# A nanobody against an actinomycete SCP2 domain

A methionine near the end of a target helix marked the middle of this site, where the starting nanobody met both its side chain and its backbone. The target was an SCP2 domain-containing protein from Actinomycetota, possibly just one domain of it. The structures and binding effects described here are plausible, but all were computed rather than measured.

Target: MNDTRTIQFRVVMAKNDERVDGPDDADTVATIAKADAAMDPTVAFMRGKLKITGPTGPLFDALSSGRAAEVIARLLAG

Starting nanobody: QVQLVESGGGLVQAGGSLRLSCAASGSISSSDGTGWYRQAPGKQRELVAAINSDGQLYYADSVKGRFTLSRDNAKNTVYLQMNSLKPEDTAVYYCNVVSGGNYWGQGTQVTVSS

Structure prediction before any mutation:
């Protein structure tokens, strides 16, 4: 049974240029600037560079599975 | 260069409590990320609890409601209060501080007996 909580990732490439993955009504929204997006996402979180709203659990589920790193890398490349 | 020393581990019966301390040789500020990891024999090191520079807390599902992370910046010390301990909490516990660098302690053993 998956956690019913959802997460959206955003990479801010420039003013008015954000790349987004996940539902707009997600329980957790995690946002990182382009300049920080190549950093290990767990380290980015600890340094306050991966900004989140909502519960931290969905973020750390995505970090532990490797999905957060994959999504952020895809958005950065994208 | 920050050095971290964990203490407060030991042998405790199931249902008991321990408080782990992590003393830093340098200043810890409210903008530093801090956390605790643990590693049981034959298993990967796992994140147990963390607080980031924005003050956001994370606890692993297996410890929620039982463990509390706190810090005392005046003493450059991070704590992990562990209540209602279970045998599966048996592990070496490591303190982690993320500031300019990423620093780890040497670990303190926690053993929870039935």
């Amino acid at each position: 049974m998956n956690d019913t909580r959802t997460i959206q990732f955003r990479v801010v490439m420039a003013k008015n240029d954000e790349r987004v993955d996940g539902p707009d009504d997600a329980d957790t929204v995690a946002t990182i600037a382009k300049a920080d997006a190549a950093m290990d996402p767990t380290v980015a979180f600890m340094r306050g560079k991966l900004k989140i709203t909502g519960p931290t659990g969905p973020l750390f589920d995505a970090l532990s599975s490797g999905r957060a790193a994959e999504v952020i890398a895809r958005l950065l490349a994208g | 260069q920050v050095q971290l020393v964990e203490s407060g581990g030991g042998l405790v019966q199931a249902g008991g409590s321990l408080r782990l301390s992590c003393a830093a040789s340098g200043s810890i500020s409210s903008s530093d990320g801090t956390g605790w990891y643990r590693q049981a024999p034959g298993k990967q090191r796992e994140l147990v609890a963390a607080i980031n520079s924005d003050g956001q807390l994370y606890y692993a599902d297996s410890v929620k409601g039982r463990f509390t992370l706190s810090r005392d910046n005046a003493k450059n010390t991070v704590y992990l209060q562990m209540n209602s301990l279970k045998p599966e909490d048996t592990a070496v516990y490591y303190c982690n501080v993320v500031s300019g660098g990423n620093y780890w302690g040497q670990g303190t053993q926690v053993t929870v007996s039935s």

Numbering is sequential along each chain and follows no antibody scheme. Each variant was made from the best design so far, called the working design.

## CDR1 and CDR2 at the end of the target helix

G33S+D54P changed the binder's Gly33 in CDR1, which grazed target Met46, and Asp54 in CDR2, which formed a salt bridge with target Lys51. What the pair did, basically, was reduce predicted binding. The variant could not be placed reliably on the target, so neither substitution could be singled out, and the starting design stayed.

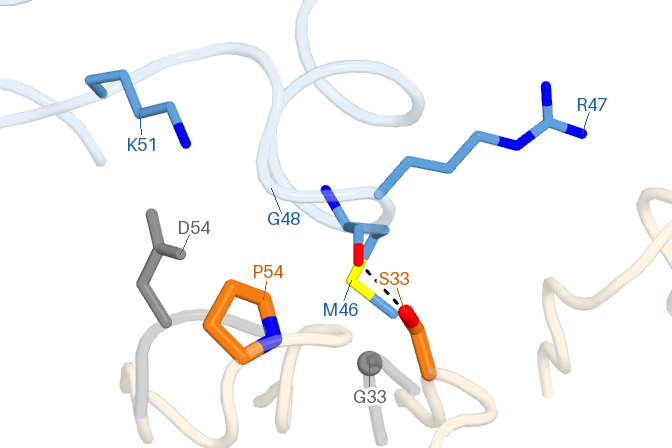
G33S+D54P near target Met46 and Lys51, with old side chains in gray, new ones in orange and target residues in blue. Throughout, dashed lines are the polar contacts of just the one model drawn; the text counts only contacts that most of the models share.

S53E+D54L+Y58F lay entirely in CDR2. The binder's Ser53 hydrogen-bonded to the target backbone from Met46 to Gly48, Asp54 paired with target Lys51, and Tyr58 rested on target Thr56 and Phe60. For this variant, predicted association was strongly favored over the start, and it became the working design.

The binder shifted its pose. Its Glu53 kept the backbone bond to target Met46 and lay against Arg47, its Leu54 covered target Gly48, and its Phe58 met target Phe45, Ile52 and Thr56. The backbone of binder Tyr59 also gained a hydrogen bond to target Thr56. Losing the hydroxyl may have let the ring at 58 settle into a more hydrophobic spot, though the gain belonged to the whole set.

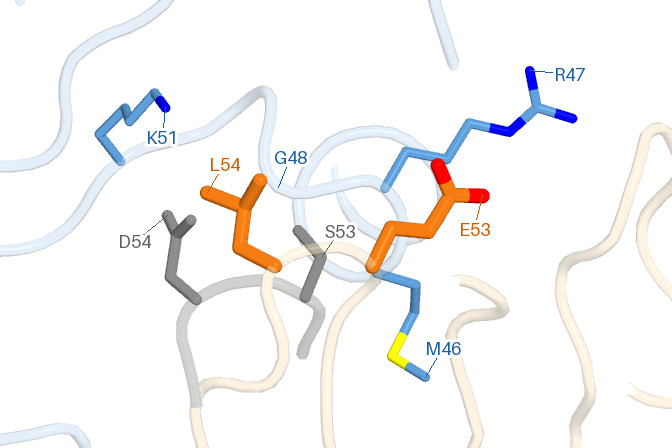
S53E+D54L beside target Met46, Arg47, Gly48 and Lys51.

N52G removed a CDR2 side chain that lay against target Met46 and Gly48. The predicted verdict on binding was strongly unfavorable. No dependable pose emerged, but glycine probably both gave up packing and loosened the loop.

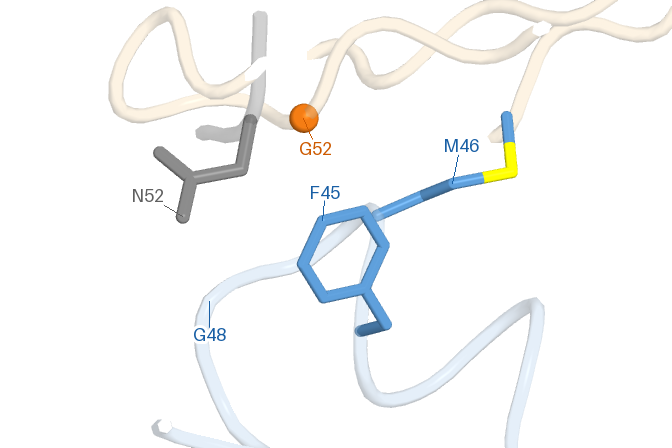
N52G beside target Phe45, Met46 and Gly48.

## CDR2 from its turn to the following strand

Y59L replaced the binder's Tyr59, whose backbone bonded to target Thr56. Predicted binding went down sharply. Leucine only brushed target Thr56 and Phe60, and the binder's framework Asp61 lost its own hydrogen bond to Thr56. Since leucine has the same backbone groups, the tyrosine side chain presumably helped hold this stretch in position.

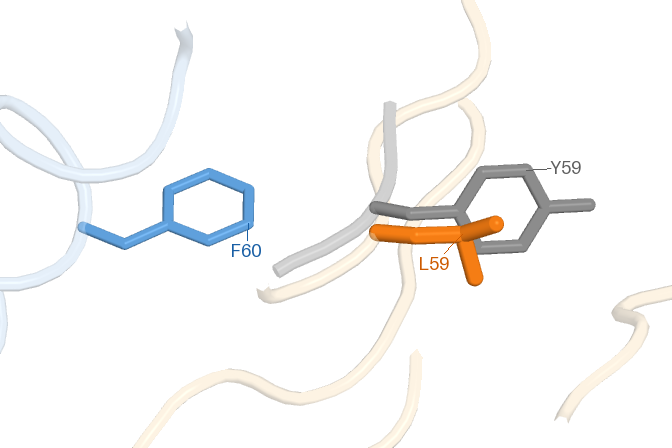
Y59L near target Phe60.

E53D+L54S shortened the binder's Glu53, which touched target Met46 and Arg47, and Leu54, which covered target Gly48. What this did was greatly weaken predicted binding, leaving no trustworthy pose. Smaller polar side chains may have offered too little surface to the end of the helix.

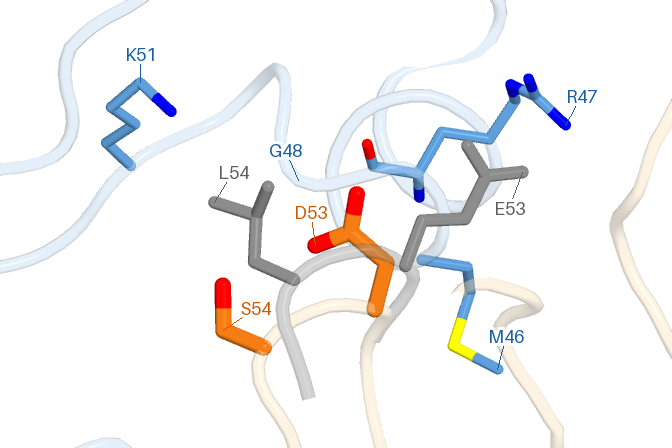
E53D+L54S near target Met46, Arg47 and Gly48.

F58Y+Y59F moved a hydroxyl between neighboring binder rings: Phe58, on target Phe45, Ile52 and Thr56, and Tyr59, bonded to Thr56. Modelled association was strongly disfavored relative to the working design. The new Tyr58 kept those partners and added target Phe60, but the bonds from binder positions 59 and 61 to Thr56 disappeared. The resemblance to Y59L suggested a role for the Tyr59 hydroxyl, without isolating it.

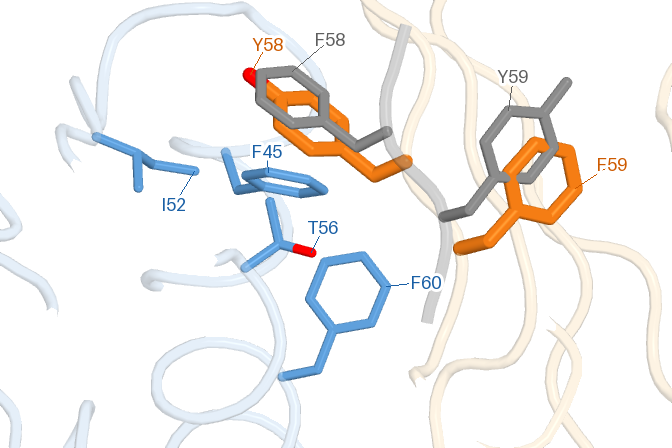
F58Y+Y59F with target Phe45, Ile52, Thr56 and Phe60.

## CDR3 and the target's hydrophobic patch

Y59N+V98A altered the binder's Tyr59, at target Thr56, and CDR3 Val98, which leaned on target Met46 and Arg47. The computed verdict was heavily unfavorable. Both new residues made only glancing contact, and binder Asp61 again let go of target Thr56. Alanine was probably too short to replace valine, while asparagine seemed to repeat the trouble at 59.

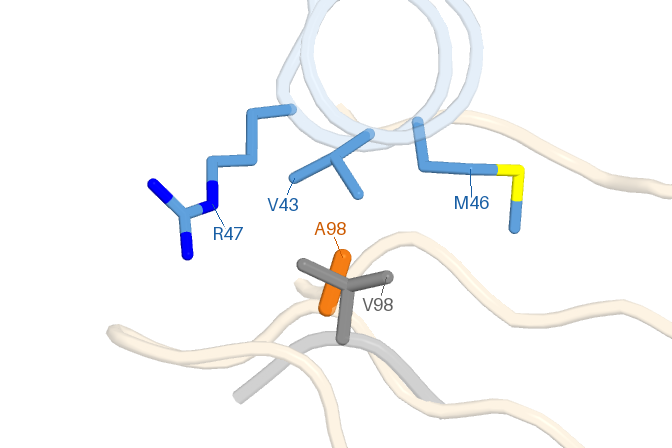
V98A facing target Val43, Met46 and Arg47.

F58L+G100D replaced the binder ring on target Phe45, Ile52 and Thr56, along with a CDR3 glycine that skimmed target Arg47. Predicted binding went down. Binder Leu58 kept target Phe45 and Thr56 but traded Ile52 for Leu59, and binder Asp100 found no lasting partner despite the nearby arginine. The binder's Leu47 and Ala50 also came away from target Phe45 and Met46, respectively, so the ring may have helped seat the surrounding surface.

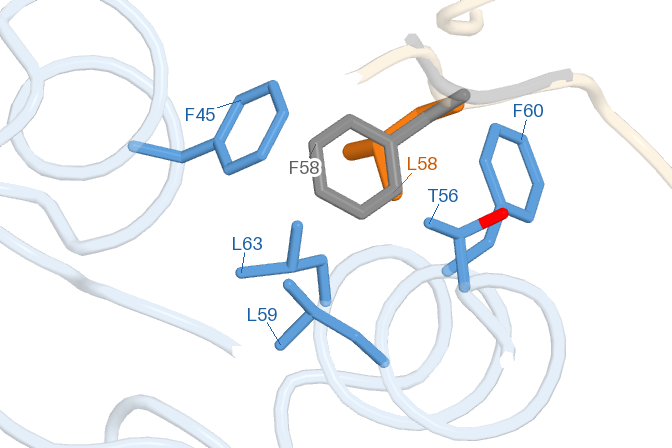
F58L among target Phe45, Thr56, Leu59 and Phe60, with the old binder laid onto the new pose.

E53S+F58Y+G100Y changed the binder's Glu53, on target Met46 and Arg47, its Phe58, on target Phe45, Ile52 and Thr56, and its Gly100, at the edge of target Arg47. The effect was a large drop in predicted binding. Binder Ser53 and Tyr100 both hydrogen-bonded to target Arg47, but Tyr58 left target Phe45 and Ile52 for Gly57 and Phe60, and binder Tyr59 lost its bond. These contacts resembled those at the start, suggesting that the earlier shift had been undone.

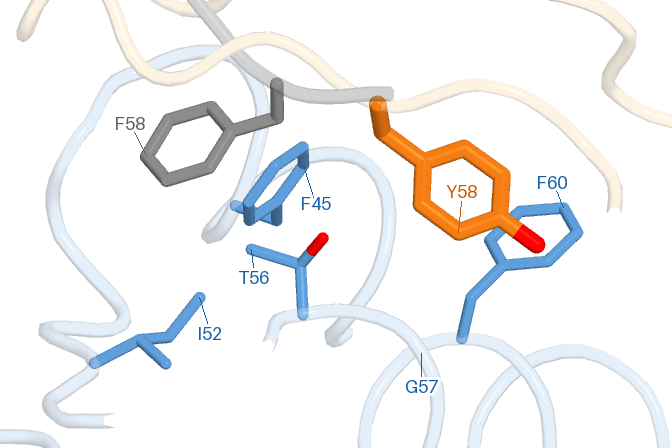
F58Y with target Phe45, Ile52, Thr56, Gly57 and Phe60.

## Around target Met46 and Gly48

L54R+Y59M replaced the binder's Leu54, over target Gly48, and Tyr59, bonded to target Thr56. Predicted association was strongly disfavored, and the pose was unresolved. Arginine may have been repelled by target Lys51, although losing Tyr59 could have been enough.

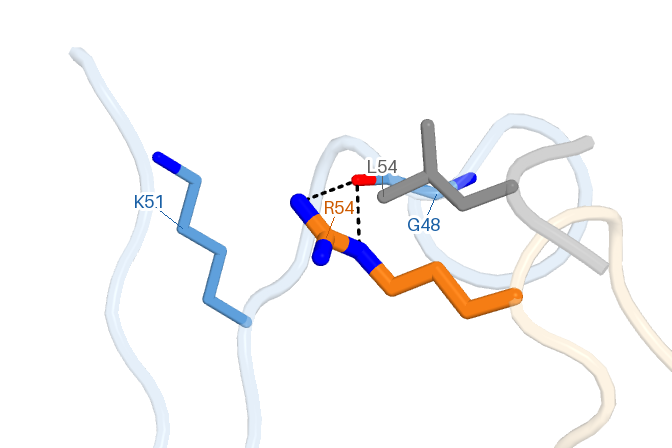
L54R near target Gly48 and Lys51.

N52T exchanged the binder's Asn52, on target Met46 and Gly48, for a branched residue. The predicted verdict was favorable, and this variant became the working design. Threonine lay against target Phe45 and Met46, and its compact shape and methyl group probably suited those nonpolar side chains better than an amide had.

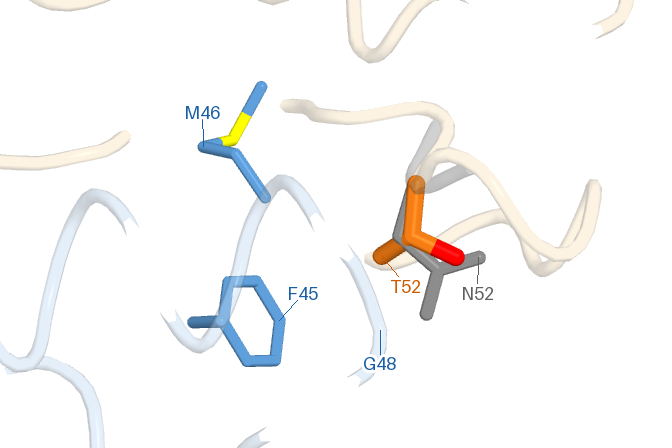
N52T beside target Phe45, Met46 and Gly48.

E53F+V98I enlarged the binder's Glu53 and Val98, both in contact with target Met46 and Arg47; the glutamate now also formed a salt bridge with that arginine. Predicted binding fell steeply. The phenylalanine additionally reached target Gly48 and the isoleucine target Val43, but the salt bridge was gone and binder Leu54 lost its contact with Gly48. The extra bulk may have displaced useful packing.

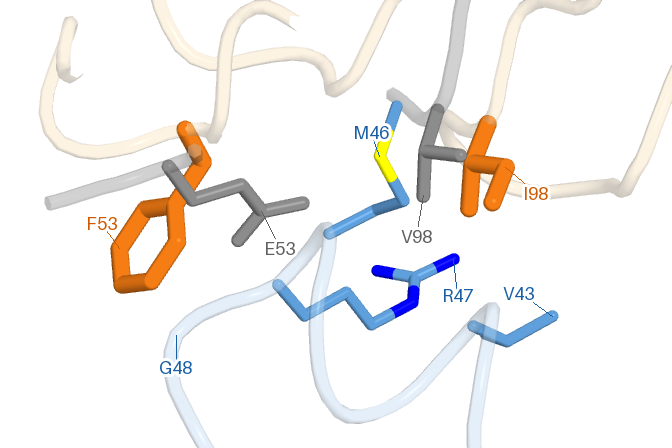
E53F+V98I with target Val43, Met46, Arg47 and Gly48.

G33A+E53S changed the binder's Gly33, barely within reach of target Met46, and Glu53, salt-bridged to target Arg47. What the pair did was boost predicted binding, and both substitutions entered the working design. Binder Ala33 now pressed on target Met46, while Ser53 kept the backbone bond to Met46 and the contact with Arg47. The binder's Gln44 gained a bond to the backbone of target Ser64, and its Thr52 left target Phe45. The new methyl plausibly filled a small gap, though it was never tested alone. The salt bridge was evidently dispensable here.

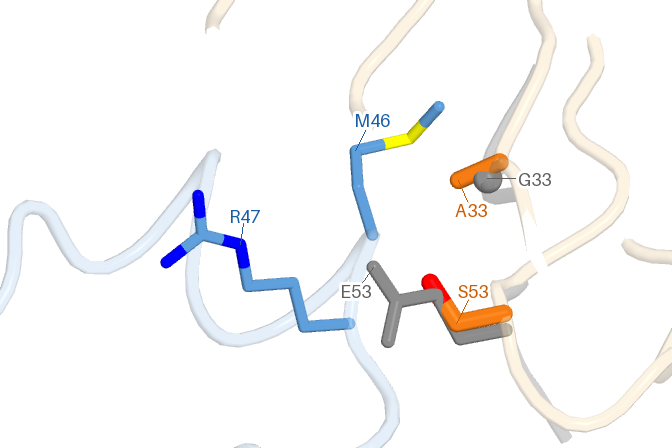
G33A+E53S beside target Met46 and Arg47.

## The rim along target Arg47

S53Y put a ring in place of the binder's Ser53, which bonded to the backbone of target Met46 and touched Arg47. Modelled association was strongly disfavored relative to the working design. Tyrosine kept both contacts, so the local picture did not explain the loss. Farther away, binder Asp61 lost a bond to the backbone of target Gly57, perhaps reflecting a change in seating.

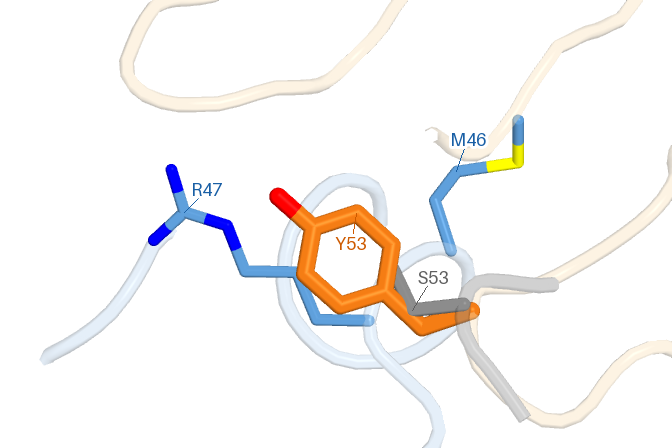
S53Y beside target Met46 and Arg47.

S53V+Y59W changed the same serine, at target Met46 and Arg47, together with the binder's Tyr59, at target Thr56. The predicted verdict was strongly unfavorable. Valine preserved the serine's contacts, but tryptophan only grazed target Thr56 and Phe60, and binder Asp61 lost hydrogen bonds to Thr56 and Gly57. Even a large aromatic residue apparently could not stand in for Tyr59, though valine may have contributed.

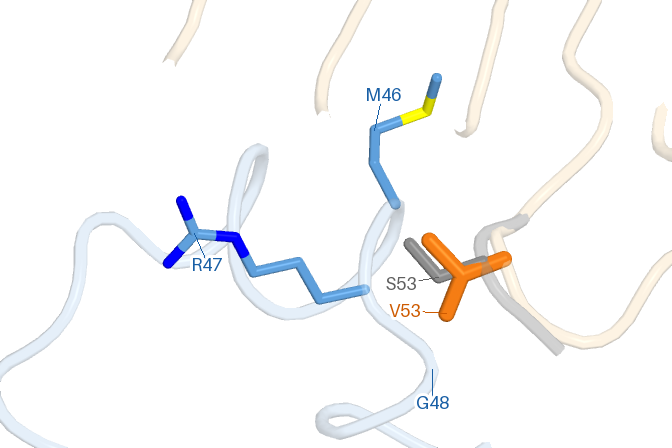
S53V near target Met46, Arg47 and Gly48.

T52Y+N102Y replaced the binder's Thr52, on target Met46, and CDR3 Asn102, which brushed target Val43. Predicted binding went far down, with no reliable placement on the target. Tyrosine may have been too large for position 52, but the two substitutions could not be separated.

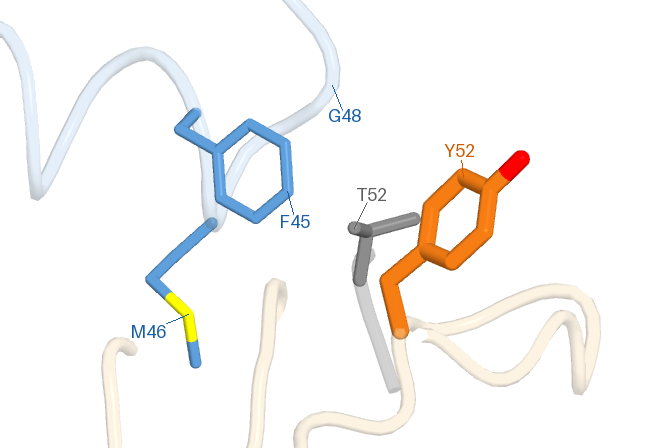
T52Y near target Phe45, Met46 and Gly48, with the variant laid onto the earlier design's pose.

L54I+S99K+G100R changed the binder's Leu54, over target Gly48, its Ser99, whose backbone bonded to target Arg47, and its Gly100, which skimmed that arginine. Together they greatly reduced predicted binding. Isoleucine still covered Gly48, and the backbone bond to Arg47 passed from binder position 99 to 100, but the binder's Tyr59 and Asp61 lost hydrogen bonds around target Thr56. Added positive charge beside Arg47 may have unsettled the pose.

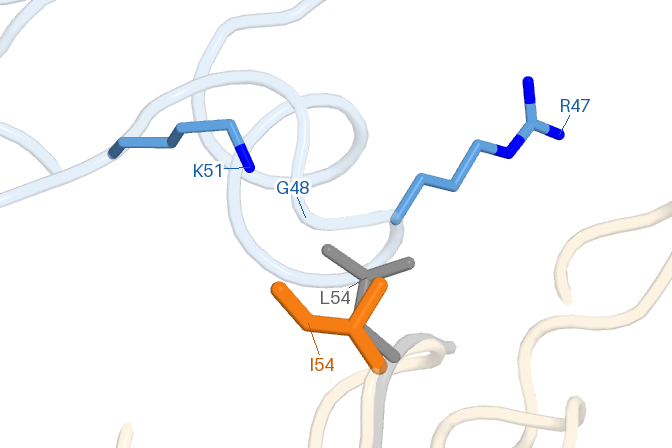
L54I near target Arg47, Gly48 and Lys51.

## The whole interface

The best design was the one reached with G33A+E53S. With Ser53 restored, it differed from the start by G33A+N52T+D54L+Y58F. It was predicted to bind far better than the start, and its interface was modelled with confidence.

Final nanobody: QVQLVESGGGLVQAGGSLRLSCAASGSISSSDATGWYRQAPGKQRELVAAITSLGQLFYADSVKGRFTLSRDNAKNTVYLQMNSLKPEDTAVYYCNVVSGGNYWGQGTQVTVSS

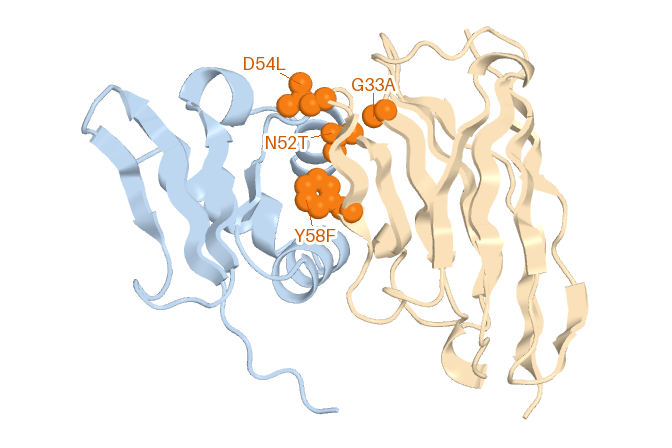
The final complex, with the target in pale blue, the binder in pale orange and side chains that differ from the start as orange spheres.

The predictions favored surrounding target Met46 with compact binder side chains: Ala33, Ala50, Thr52 and Val98. Binder position 53 supplied a backbone bond and accommodated serine or glutamate, with leucine at 54 covering target Gly48. On the target's hydrophobic patch, they favored binder Phe58 against Phe45 and Ile52, supported by framework Leu47 against Phe45 and Phe60. They also favored keeping the binder's Tyr59 and Asp61, which held target Thr56, with Asp61 also forming a salt bridge to target Arg5.

The clearest things to avoid in the binder, each tested alone, were glycine at 52, tyrosine at 53 and leucine at 59, and every other variant that replaced Tyr59 also fared far worse. On the less direct evidence of combined substitutions, the predictions disfavored a large ring at 52, tyrosine or leucine at 58, and added charge or bulk in CDR3 beside target Arg47.